# Side-chain substitutions in a nanobody against a Dehalococcoidia HMA domain-containing protein

Target, an HMA domain-containing protein from a Dehalococcoidia bacterium: MTMQLVERADTVRVTAGPFRTFSQIAEFQTTVARLQGVSSARIQSAQRGVLVLDVDYDGLVPLHVRLRELRDARWTQVQAAEDAVEIAVA

Starting nanobody (VHH): QVQLQESGGGLVQAGGSLRLSCAASGRIFDIMQIGWYRQAPGKERELVATITSSGSTNYADSVRGRFTIARDNAKNTVYLQMNSLNPEDTAVYYCNALRVDGAELTIYNYWGQGTQVTVSS

This is the structural model for those sequences.
């Protein structure tokens, strides 16, 4: 596989969890997919409730800021780096 | 393991139609979602259409109204009917399946080898 995350500046890897149900995972994916500036939110994997999404995003506001603005108290921590976001779910 | 076999790609004129098929085999009982992604030269792989085990469908905005995804559970095959094709639909189309393991809350991701669709003007 020759893809590199740095070469895809519009793709952000989001790691979120742990979720307790598949319904929660699906709800999270749908929520991210509906954010302004998101053209795709693709499940790459989940393991023991920890979800990895690849998100194609070209919005003006950084994605982690949009994720912090969601009014879901289950998002207890949001950490961002160049092209990655980590979300702790309580 | 899940294996995915795509077929139905080819060359078609603009305004034409094609139907893609994806046959799934192996450990297929727990497939949560199956569908299609595509990748044009120099572009990232993008979602086209998905269908869940319950029959719920999702489409990319660029194909909504033109493409239809359908599932034949008896044959474990998913079809993508593509109508009103235009040159921007030219891409390699990949079948994708998500299999779940409910005991571990784990999702496994499987991809086919892809089938070329070329739409000439």
């Amino acid at each position: 596989m020759t893809m590199q995350l740095v070469e895809r500046a519009d793709t952000v890897r989001v790691t979120a969890g742990p979720f307790r149900t598949f319904s929660q995972i699906a709800e999270f994916q749908t929520t991210v997919a509906r954010l302004q500036g998101v053209s795709s939110a693709r499940i790459q994997s989940a393991q023991r409730g920890v979800l990895v999404l690849d998100v194609d995003y070209d919005g003006l506001v950084p994605l982690h800021v949009r994720l912090r603005e969601l009014r879901d108290a289950r998002w207890t921590q949001v950490q961002a780096a160049e092209d990655a976001v980590e979300i702790a779910v309580a | 393991q899940v294996q995915l076999q795509e077929s139905g790609g080819g060359l078609v004129q603009a305004g034409g139609s094609l139907r893609l098929s994806c046959a799934a085999s192996g450990r297929i009982f727990d497939i949560m979602q199956i569908g299609w992604y595509r990748q044009a030269p120099g572009k990232e792989r993008e979602l086209v259409a998905t269908i869940t085990s319950s029959g719920s469908t999702n489409y990319a905005d660029s194909v909504r109204g033109r493409f239809t995804i359908a599932r034949d559970n008896a044959k474990n095959t998913v079809y993508l009917q593509m109508n009103s094709l235009n040159p921007e639909d030219t891409a390699v189309y990949y079948c994708n399946a998500l299999r779940v393991d409910g005991a571990e809350l784990t999702i496994y991701n499987y991809w086919g080898q892809g089938t070329q669709v070329t739409v000439s003007s």

The site comprised a target helix bearing Phe22, Ile25 and Gln29, a strand running through Arg42, Ile43 and Ala46, and loops at Phe19–Thr21 and Arg48–Gly49. The starting nanobody engaged it mainly through CDR3, whose residues 104 to 107 formed hydrogen bonds with the target backbone. Numbering is sequential along each chain rather than by an antibody scheme, and all substitutions were in the nanobody.

Every structure and binding change described here is a model's prediction, not a measurement. Each variant was made from, and compared with, the working design, meaning the best obtained up to that point.

## CDR3 along the target's strand and loops

The variant combining L105Y and T106F was expected to be a weaker binder than the starting design. Binder Leu105 had nestled against target Arg20, Thr21, Phe22 and Gly49, while Thr106 had rested on target Gln47 and hydrogen bonded to the backbone of target Arg48. The variant could not be placed reliably on the target. Two adjacent aromatic rings may have been too bulky for a segment lying so close to the target backbone.

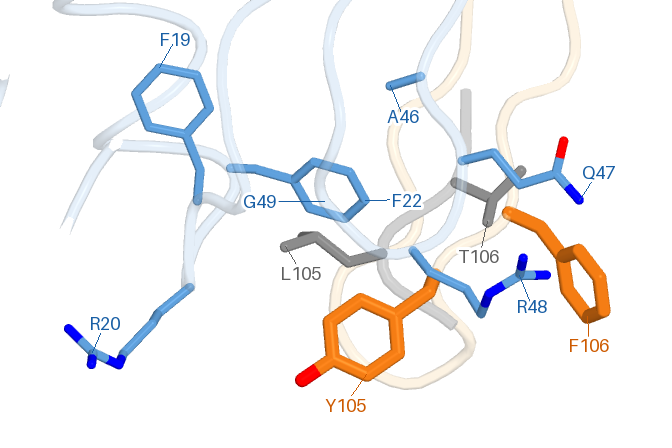
L105Y and T106F laid onto the earlier pose near target Phe22, Gln47 and Arg48, with old side chains gray, new ones orange and target residues blue. These views use one predicted model apiece and draw its polar contacts as dashes; the text follows the consensus of the predictions, so the two can differ.

With D101G and L105I, the nanobody was expected to be an about equally strong binder, and the working design was retained. Binder Asp101 had only grazed target Phe22, and glycine made no lasting contact. The pose, however, was different: Ile105 lay against target Ile43 and formed a backbone hydrogen bond to target Gln29. The tie therefore did not show that isoleucine could fill leucine's original niche.

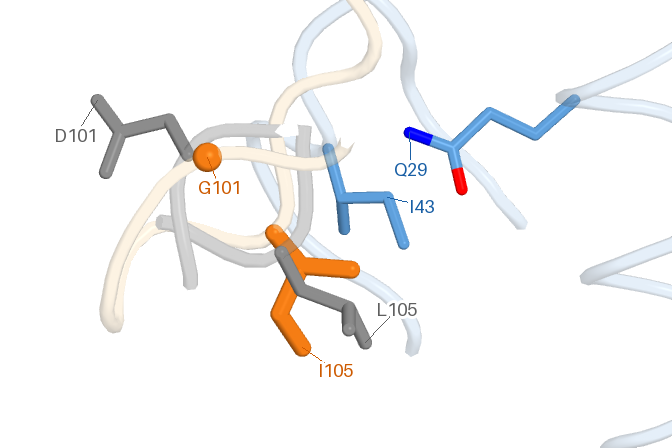
D101G and L105I with target Gln29 and Ile43, the old binder laid onto the new pose.

Pairing L98K with L105I gave what was expected to be a weaker binder. Binder Leu98 had formed a hydrophobic contact with target Ile43, and no dependable pose emerged for the variant. A charge beside that nonpolar side chain may have been costly, although Ile105 could also have unsettled the loop.

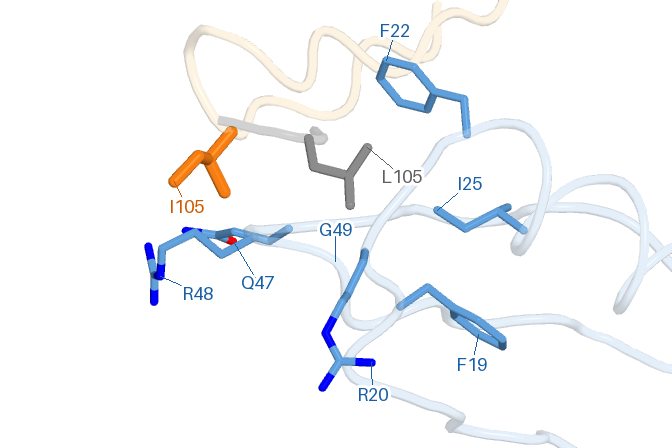
L105I laid onto the earlier pose near target Arg20, Phe22 and Gly49.

The combination of L105I and I107P was also expected to be a weaker binder. Binder Ile107 had touched target Phe22, Ile43 and Ala46 and paired with the Ala46 backbone, whereas the variant's placement was uncertain. Proline lacks an amide hydrogen and restricts the main chain, which plausibly made it a poor fit for this strand-like pairing.

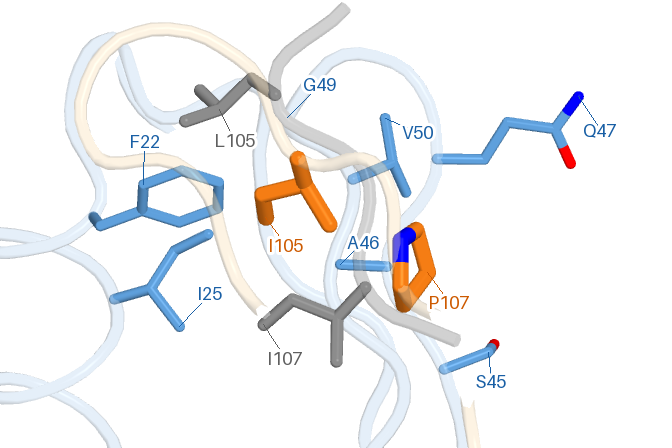
L105I and I107P laid onto the earlier pose near target Phe22, Ala46 and Gly49.

## The CDR3 tip and target Phe22

Introducing G102Y and T106S produced a variant expected to be a much stronger binder, and it became the working design. Binder Gly102 had scarcely reached target Phe22, but tyrosine settled against its ring. Ser106 kept the hydrogen bond to the target Arg48 backbone while giving up threonine's contact with target Gln47. The added aromatic contact offered a natural explanation, though the smaller residue at 106 may also have eased the fit.

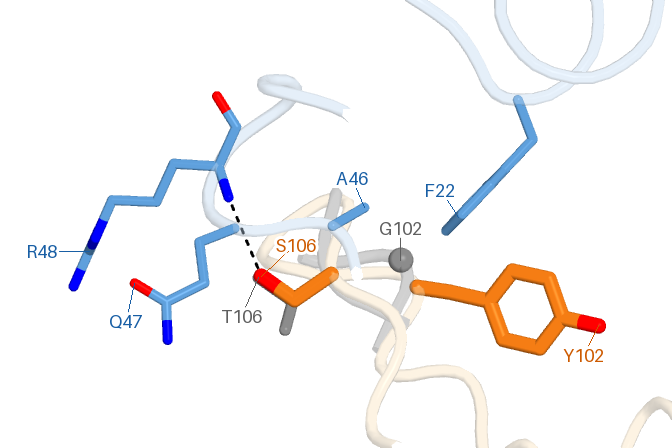
G102Y and T106S with target Phe22, Gln47 and Arg48.

The variant carrying E104F and L105E was expected to be a much weaker binder. Binder Glu104 had only brushed target Arg48 and Gly49, while Leu105 had been closely surrounded by the target loops and Phe22. No credible pose was found after the change. Despite the arginines nearby, a carboxylate at 105 probably could not replace the nonpolar packing, and the effect of Phe104 remained unknown.

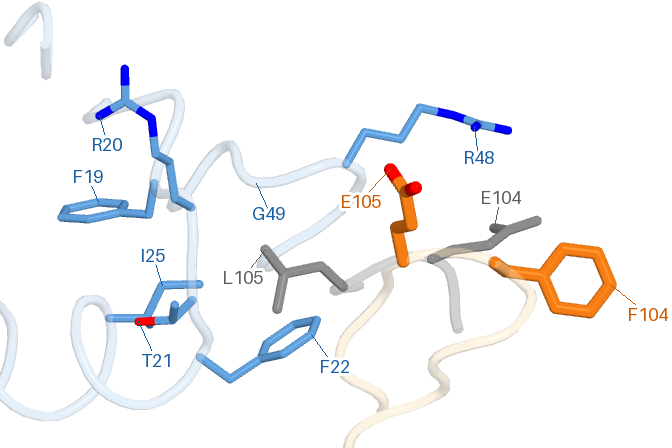
E104F and L105E with target Arg20, Phe22, Arg48 and Gly49.

V100K together with L105M was expected to yield a stronger binder, and both substitutions were carried forward. Binder Lys100 lay against target Phe22 as valine had, presumably through the hydrocarbon part of its side chain. Met105 preserved leucine's contacts and its backbone hydrogen bonds to target Arg48 and Gly49, and additionally packed against target Ile25 and Arg48. A flexible, unbranched chain may have fitted this niche more fully. The gain came despite the loss of binder Tyr37's contact with target Arg42 and binder Asn109's hydrogen bond to target Gln44.

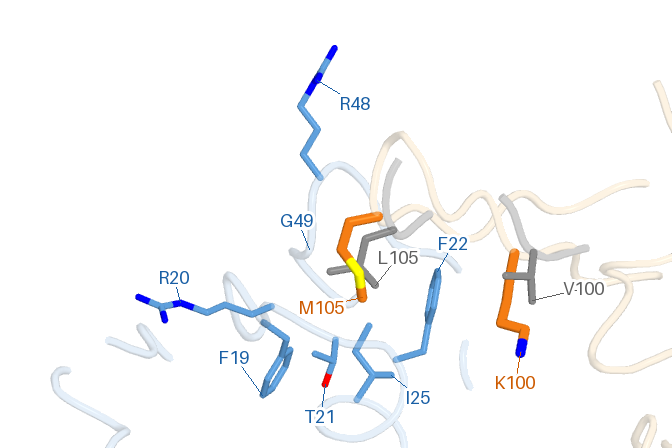
V100K and L105M with target Phe22, Ile25, Arg48 and Gly49.

## CDR1, CDR2 and the CDR3 side chains

Substituting M32F in CDR1 and S56T in CDR2 was expected to make the nanobody a weaker binder. Binder Met32 had been in marginal contact with target Ile43, phenylalanine found no stable partner, and position 56 had none before or after. Elsewhere, binder Leu98 lost target Ile43, Met105 lost target Ile25, and Asn109 moved its hydrogen bond from the backbone of target Gln44 to that of Ile43. The cost may therefore have been indirect, arising from looser CDR3 packing.

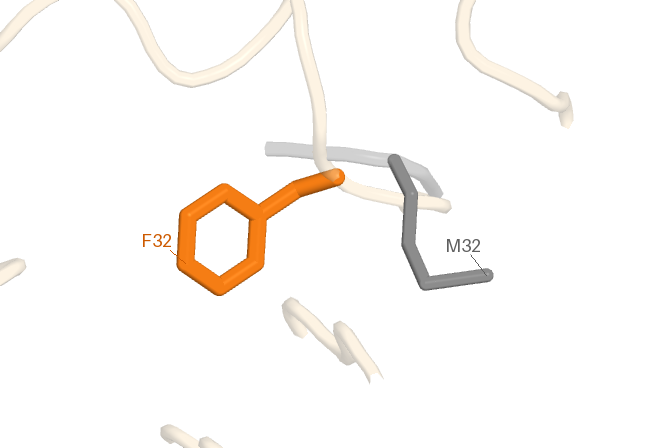
M32F, with the old binder laid onto the new pose and no target residue near enough to be drawn.

A much weaker binder was expected from the pair K100I and M105L. Binder Ile100 still touched target Phe22, and Leu105 kept the backbone hydrogen bonds but lacked methionine's packing against target Ile25 and Arg48. This was consistent with an advantage for methionine. Leucine had served in earlier working designs, however, so Ile100 may have contributed to the large decline in a way the contacts did not reveal.

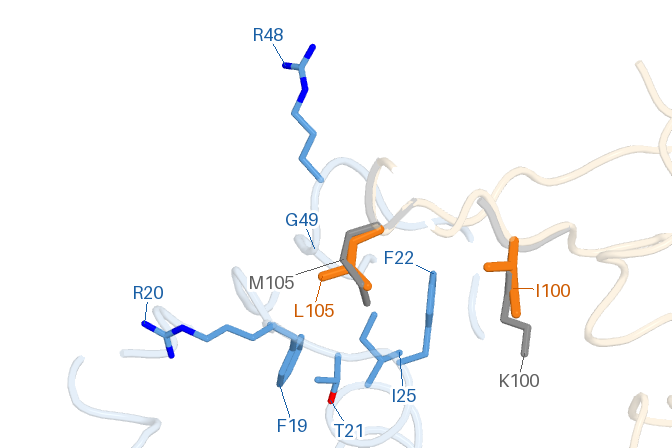
K100I and M105L with target Phe22, Ile25 and Arg48.

The Y102L and S106G variant was likewise expected to be a much weaker binder. It removed both the binder ring that had met target Phe22 and the hydroxyl at 106, where serine had hydrogen bonded to the target Arg48 backbone. Its position on the target could not be established. Glycine may also have made this segment too flexible to hold its extended shape.

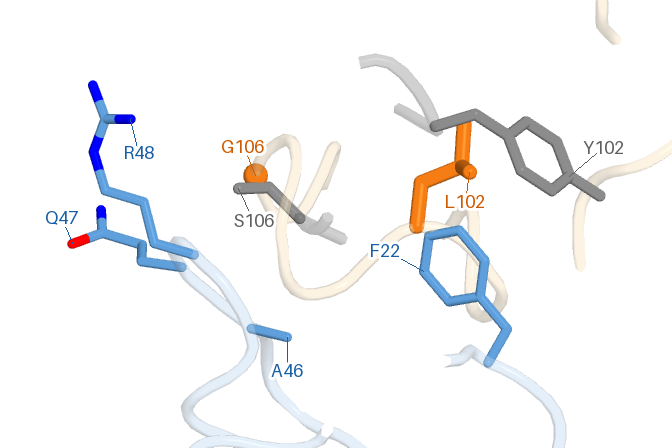
Y102L and S106G laid onto the earlier pose near target Phe22 and Arg48.

## CDR3 near target Ile43 and Ala46

With I107L and N109Q, the nanobody was expected to be a stronger binder, and this variant became the working design. Binder Leu107 kept the contacts with target Phe22, Ile43 and Ala46, including the backbone pairing, but no longer touched target Ser45. Gln109 only skimmed target Ile43 and Gln44, giving up asparagine's hydrogen bond to the Gln44 backbone.

The new contacts arose in CDR1, where binder Met32 met target Phe22 and Ile25, and binder Gln33 hydrogen bonded to target Gln29. Binder Met105 meanwhile lost target Ile25. The substitutions may have let the nanobody sit more closely against the helix.

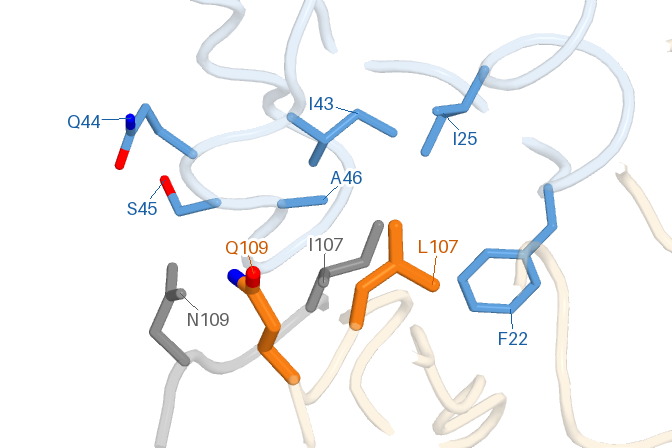
I107L and N109Q with target Phe22, Ile43, Gln44 and Ala46.

S106T combined with Q109E was expected to give a much weaker binder. Binder Thr106 retained the hydrogen bond to the target Arg48 backbone and regained target Gln47, while Glu109 made no persistent contact. The pose shifted, breaking the bond between binder Gln33 and target Gln29 and separating framework Tyr37 and Asp61 from target Arg42 and Ser39, respectively. Either the added methyl group or the new charge could have caused the shift.

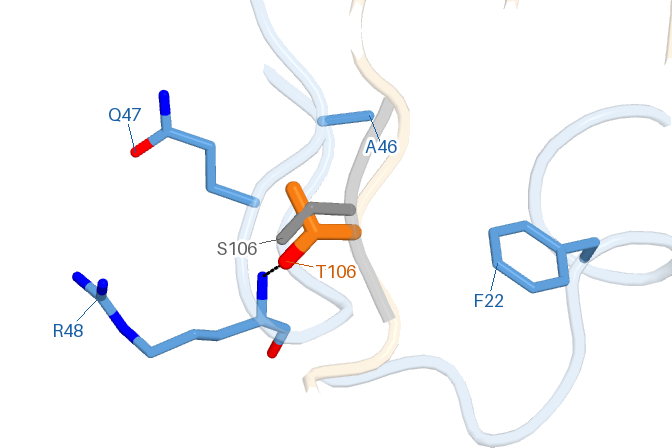
S106T with target Ala46, Gln47 and Arg48.

The variant with Y102F and M105Y was expected to be a much weaker binder. Binder Tyr102 and Met105 had both lain against target Phe22, yet neither replacement held a steady contact with the target. Tyrosine at 105 had now appeared in two weakened variants, suggesting that the niche accommodated a ring poorly. The value of the Tyr102 hydroxyl could not be judged separately.

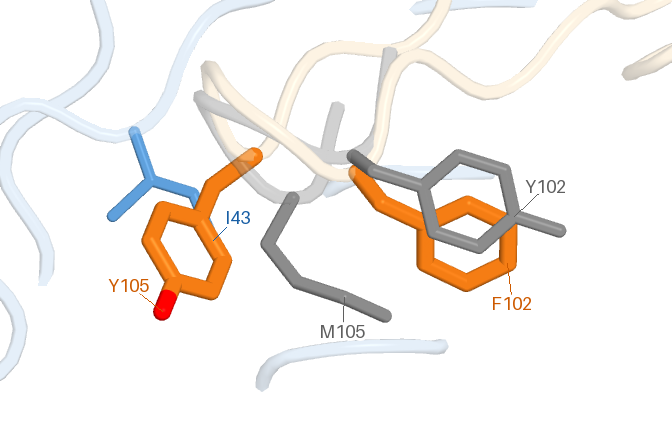
Y102F and M105Y with target Ile43, the old binder laid onto the new pose.

For M105E with L107V, the expectation was a much weaker binder. Binder Glu105 kept its backbone hydrogen bonds and its packing against target Arg48 but lost target Arg20, Thr21 and Phe22. The shorter Val107 stayed paired with target Ala46 and gained a backbone hydrogen bond to target Gln47, but lost target Phe22 and Ile43. The pose shifted, and binder Gln33, Tyr37 and Asp61 lost their partners. Backbone pairing was apparently insufficient without the hydrophobic packing around it.

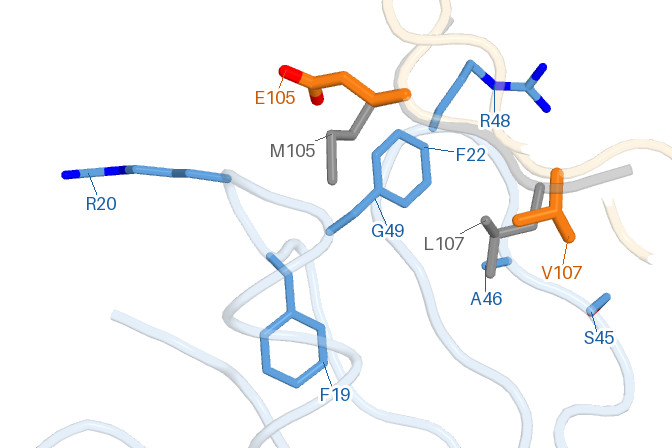
M105E and L107V with target Arg20, Phe22, Ala46 and Arg48.

## The rim of the site and the surroundings of target Phe22

Making N58H in CDR2 and E104V in CDR3 was expected to produce a much weaker binder. Binder Asn58 had lightly touched target Ala33 and Ala41, and histidine instead grazed target Ser40 in a shifted pose. Val104 kept glutamate's backbone hydrogen bond to target Arg48. Losing a negative charge near that arginine may have mattered, but the contacts did not account for so large an effect.

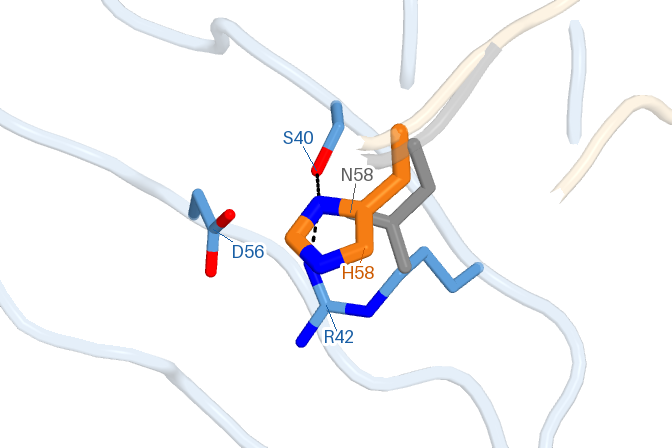
N58H with target Ser40, Arg42 and Asp56, the old binder laid onto the new pose.

The Y102W and L107V variant was expected to be a much weaker binder. Binder Trp102 still met target Phe22, and Val107 retained target Phe22 and Ala46 but fell short of target Ile43. Framework Leu47 and Asp61 also lost contact with target Arg42 and Ser39, respectively. Both Val107 variants had lost target Ile43, suggesting that valine was too short, although tryptophan's bulk may have added to the cost.

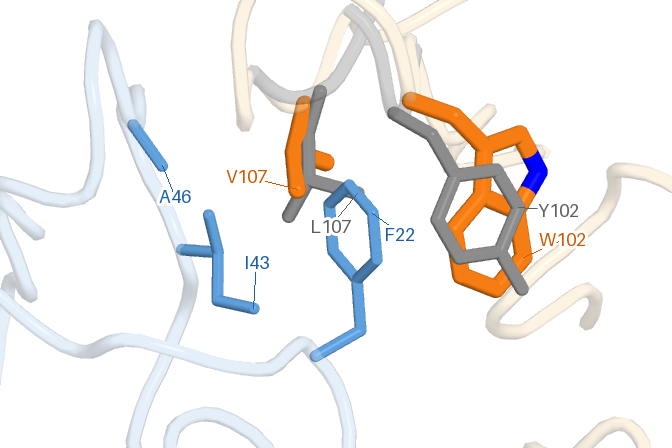
Y102W and L107V with target Phe22, Ile43 and Ala46.

Together, M32R and S106W were expected to result in a much weaker binder. Binder Met32 had covered target Phe22 and Ile25, and Ser106 had hydrogen bonded to the target Arg48 backbone. The variant yielded no trustworthy pose. A charge on that hydrophobic patch and a large ring in place of a small hydroxyl group were both plausible causes.

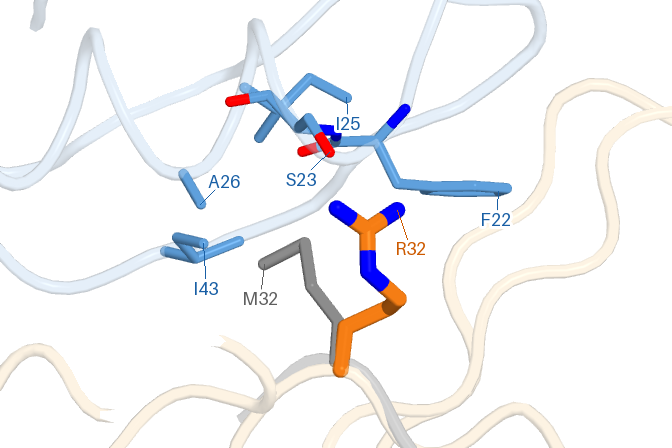
M32R laid onto the earlier pose near target Phe22, Ile25 and Ala26.

## The resulting interface

The best design overall carried V100K, G102Y, L105M, T106S, I107L and N109Q. It was expected to be a much stronger binder than the starting nanobody, and its interface was predicted with confidence.

Final nanobody: QVQLQESGGGLVQAGGSLRLSCAASGRIFDIMQIGWYRQAPGKERELVATITSSGSTNYADSVRGRFTIARDNAKNTVYLQMNSLNPEDTAVYYCNALRKDYAEMSLYQYWGQGTQVTVSS

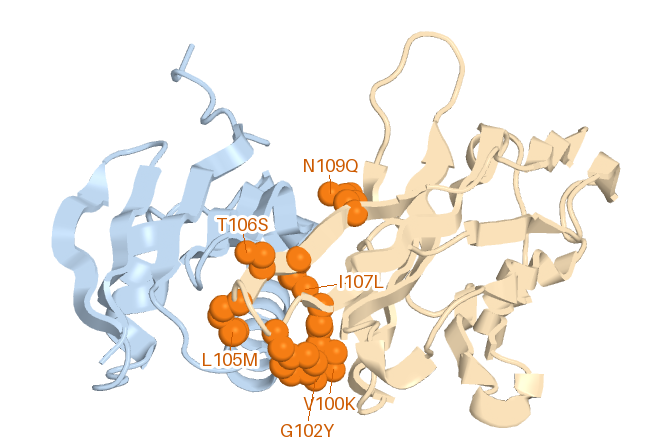
The final complex, with the target pale blue, the binder pale orange and side chains that differ from the start as orange spheres.

Because substitutions were made in pairs, the preferences at single positions remained inferences. The predictions favored a binder that enclosed target Phe22, using Met32, Lys100, Tyr102, Met105 and Leu107, while CDR3 residues 104 to 107 hydrogen bonded to the backbone of target Ala46, Arg48 and Gly49. In the binder, this meant a flexible nonpolar chain at 105, a small hydroxyl-bearing residue at 106, tyrosine at 102, and aliphatic side chains at 98 and 107 long enough to reach target Ile43. Support came from binder Gln33 at target Gln29 and from framework contacts with target Arg42 and Ser39.

The predictions disfavored variants with large rings at binder positions 105 or 106, glycine at 106, proline or valine at 107, or charges in place of the nonpolar residues at 32, 98 and 105. Above all, they favored keeping the backbone pairing and the packing around target Phe22 and Ile43 intact together.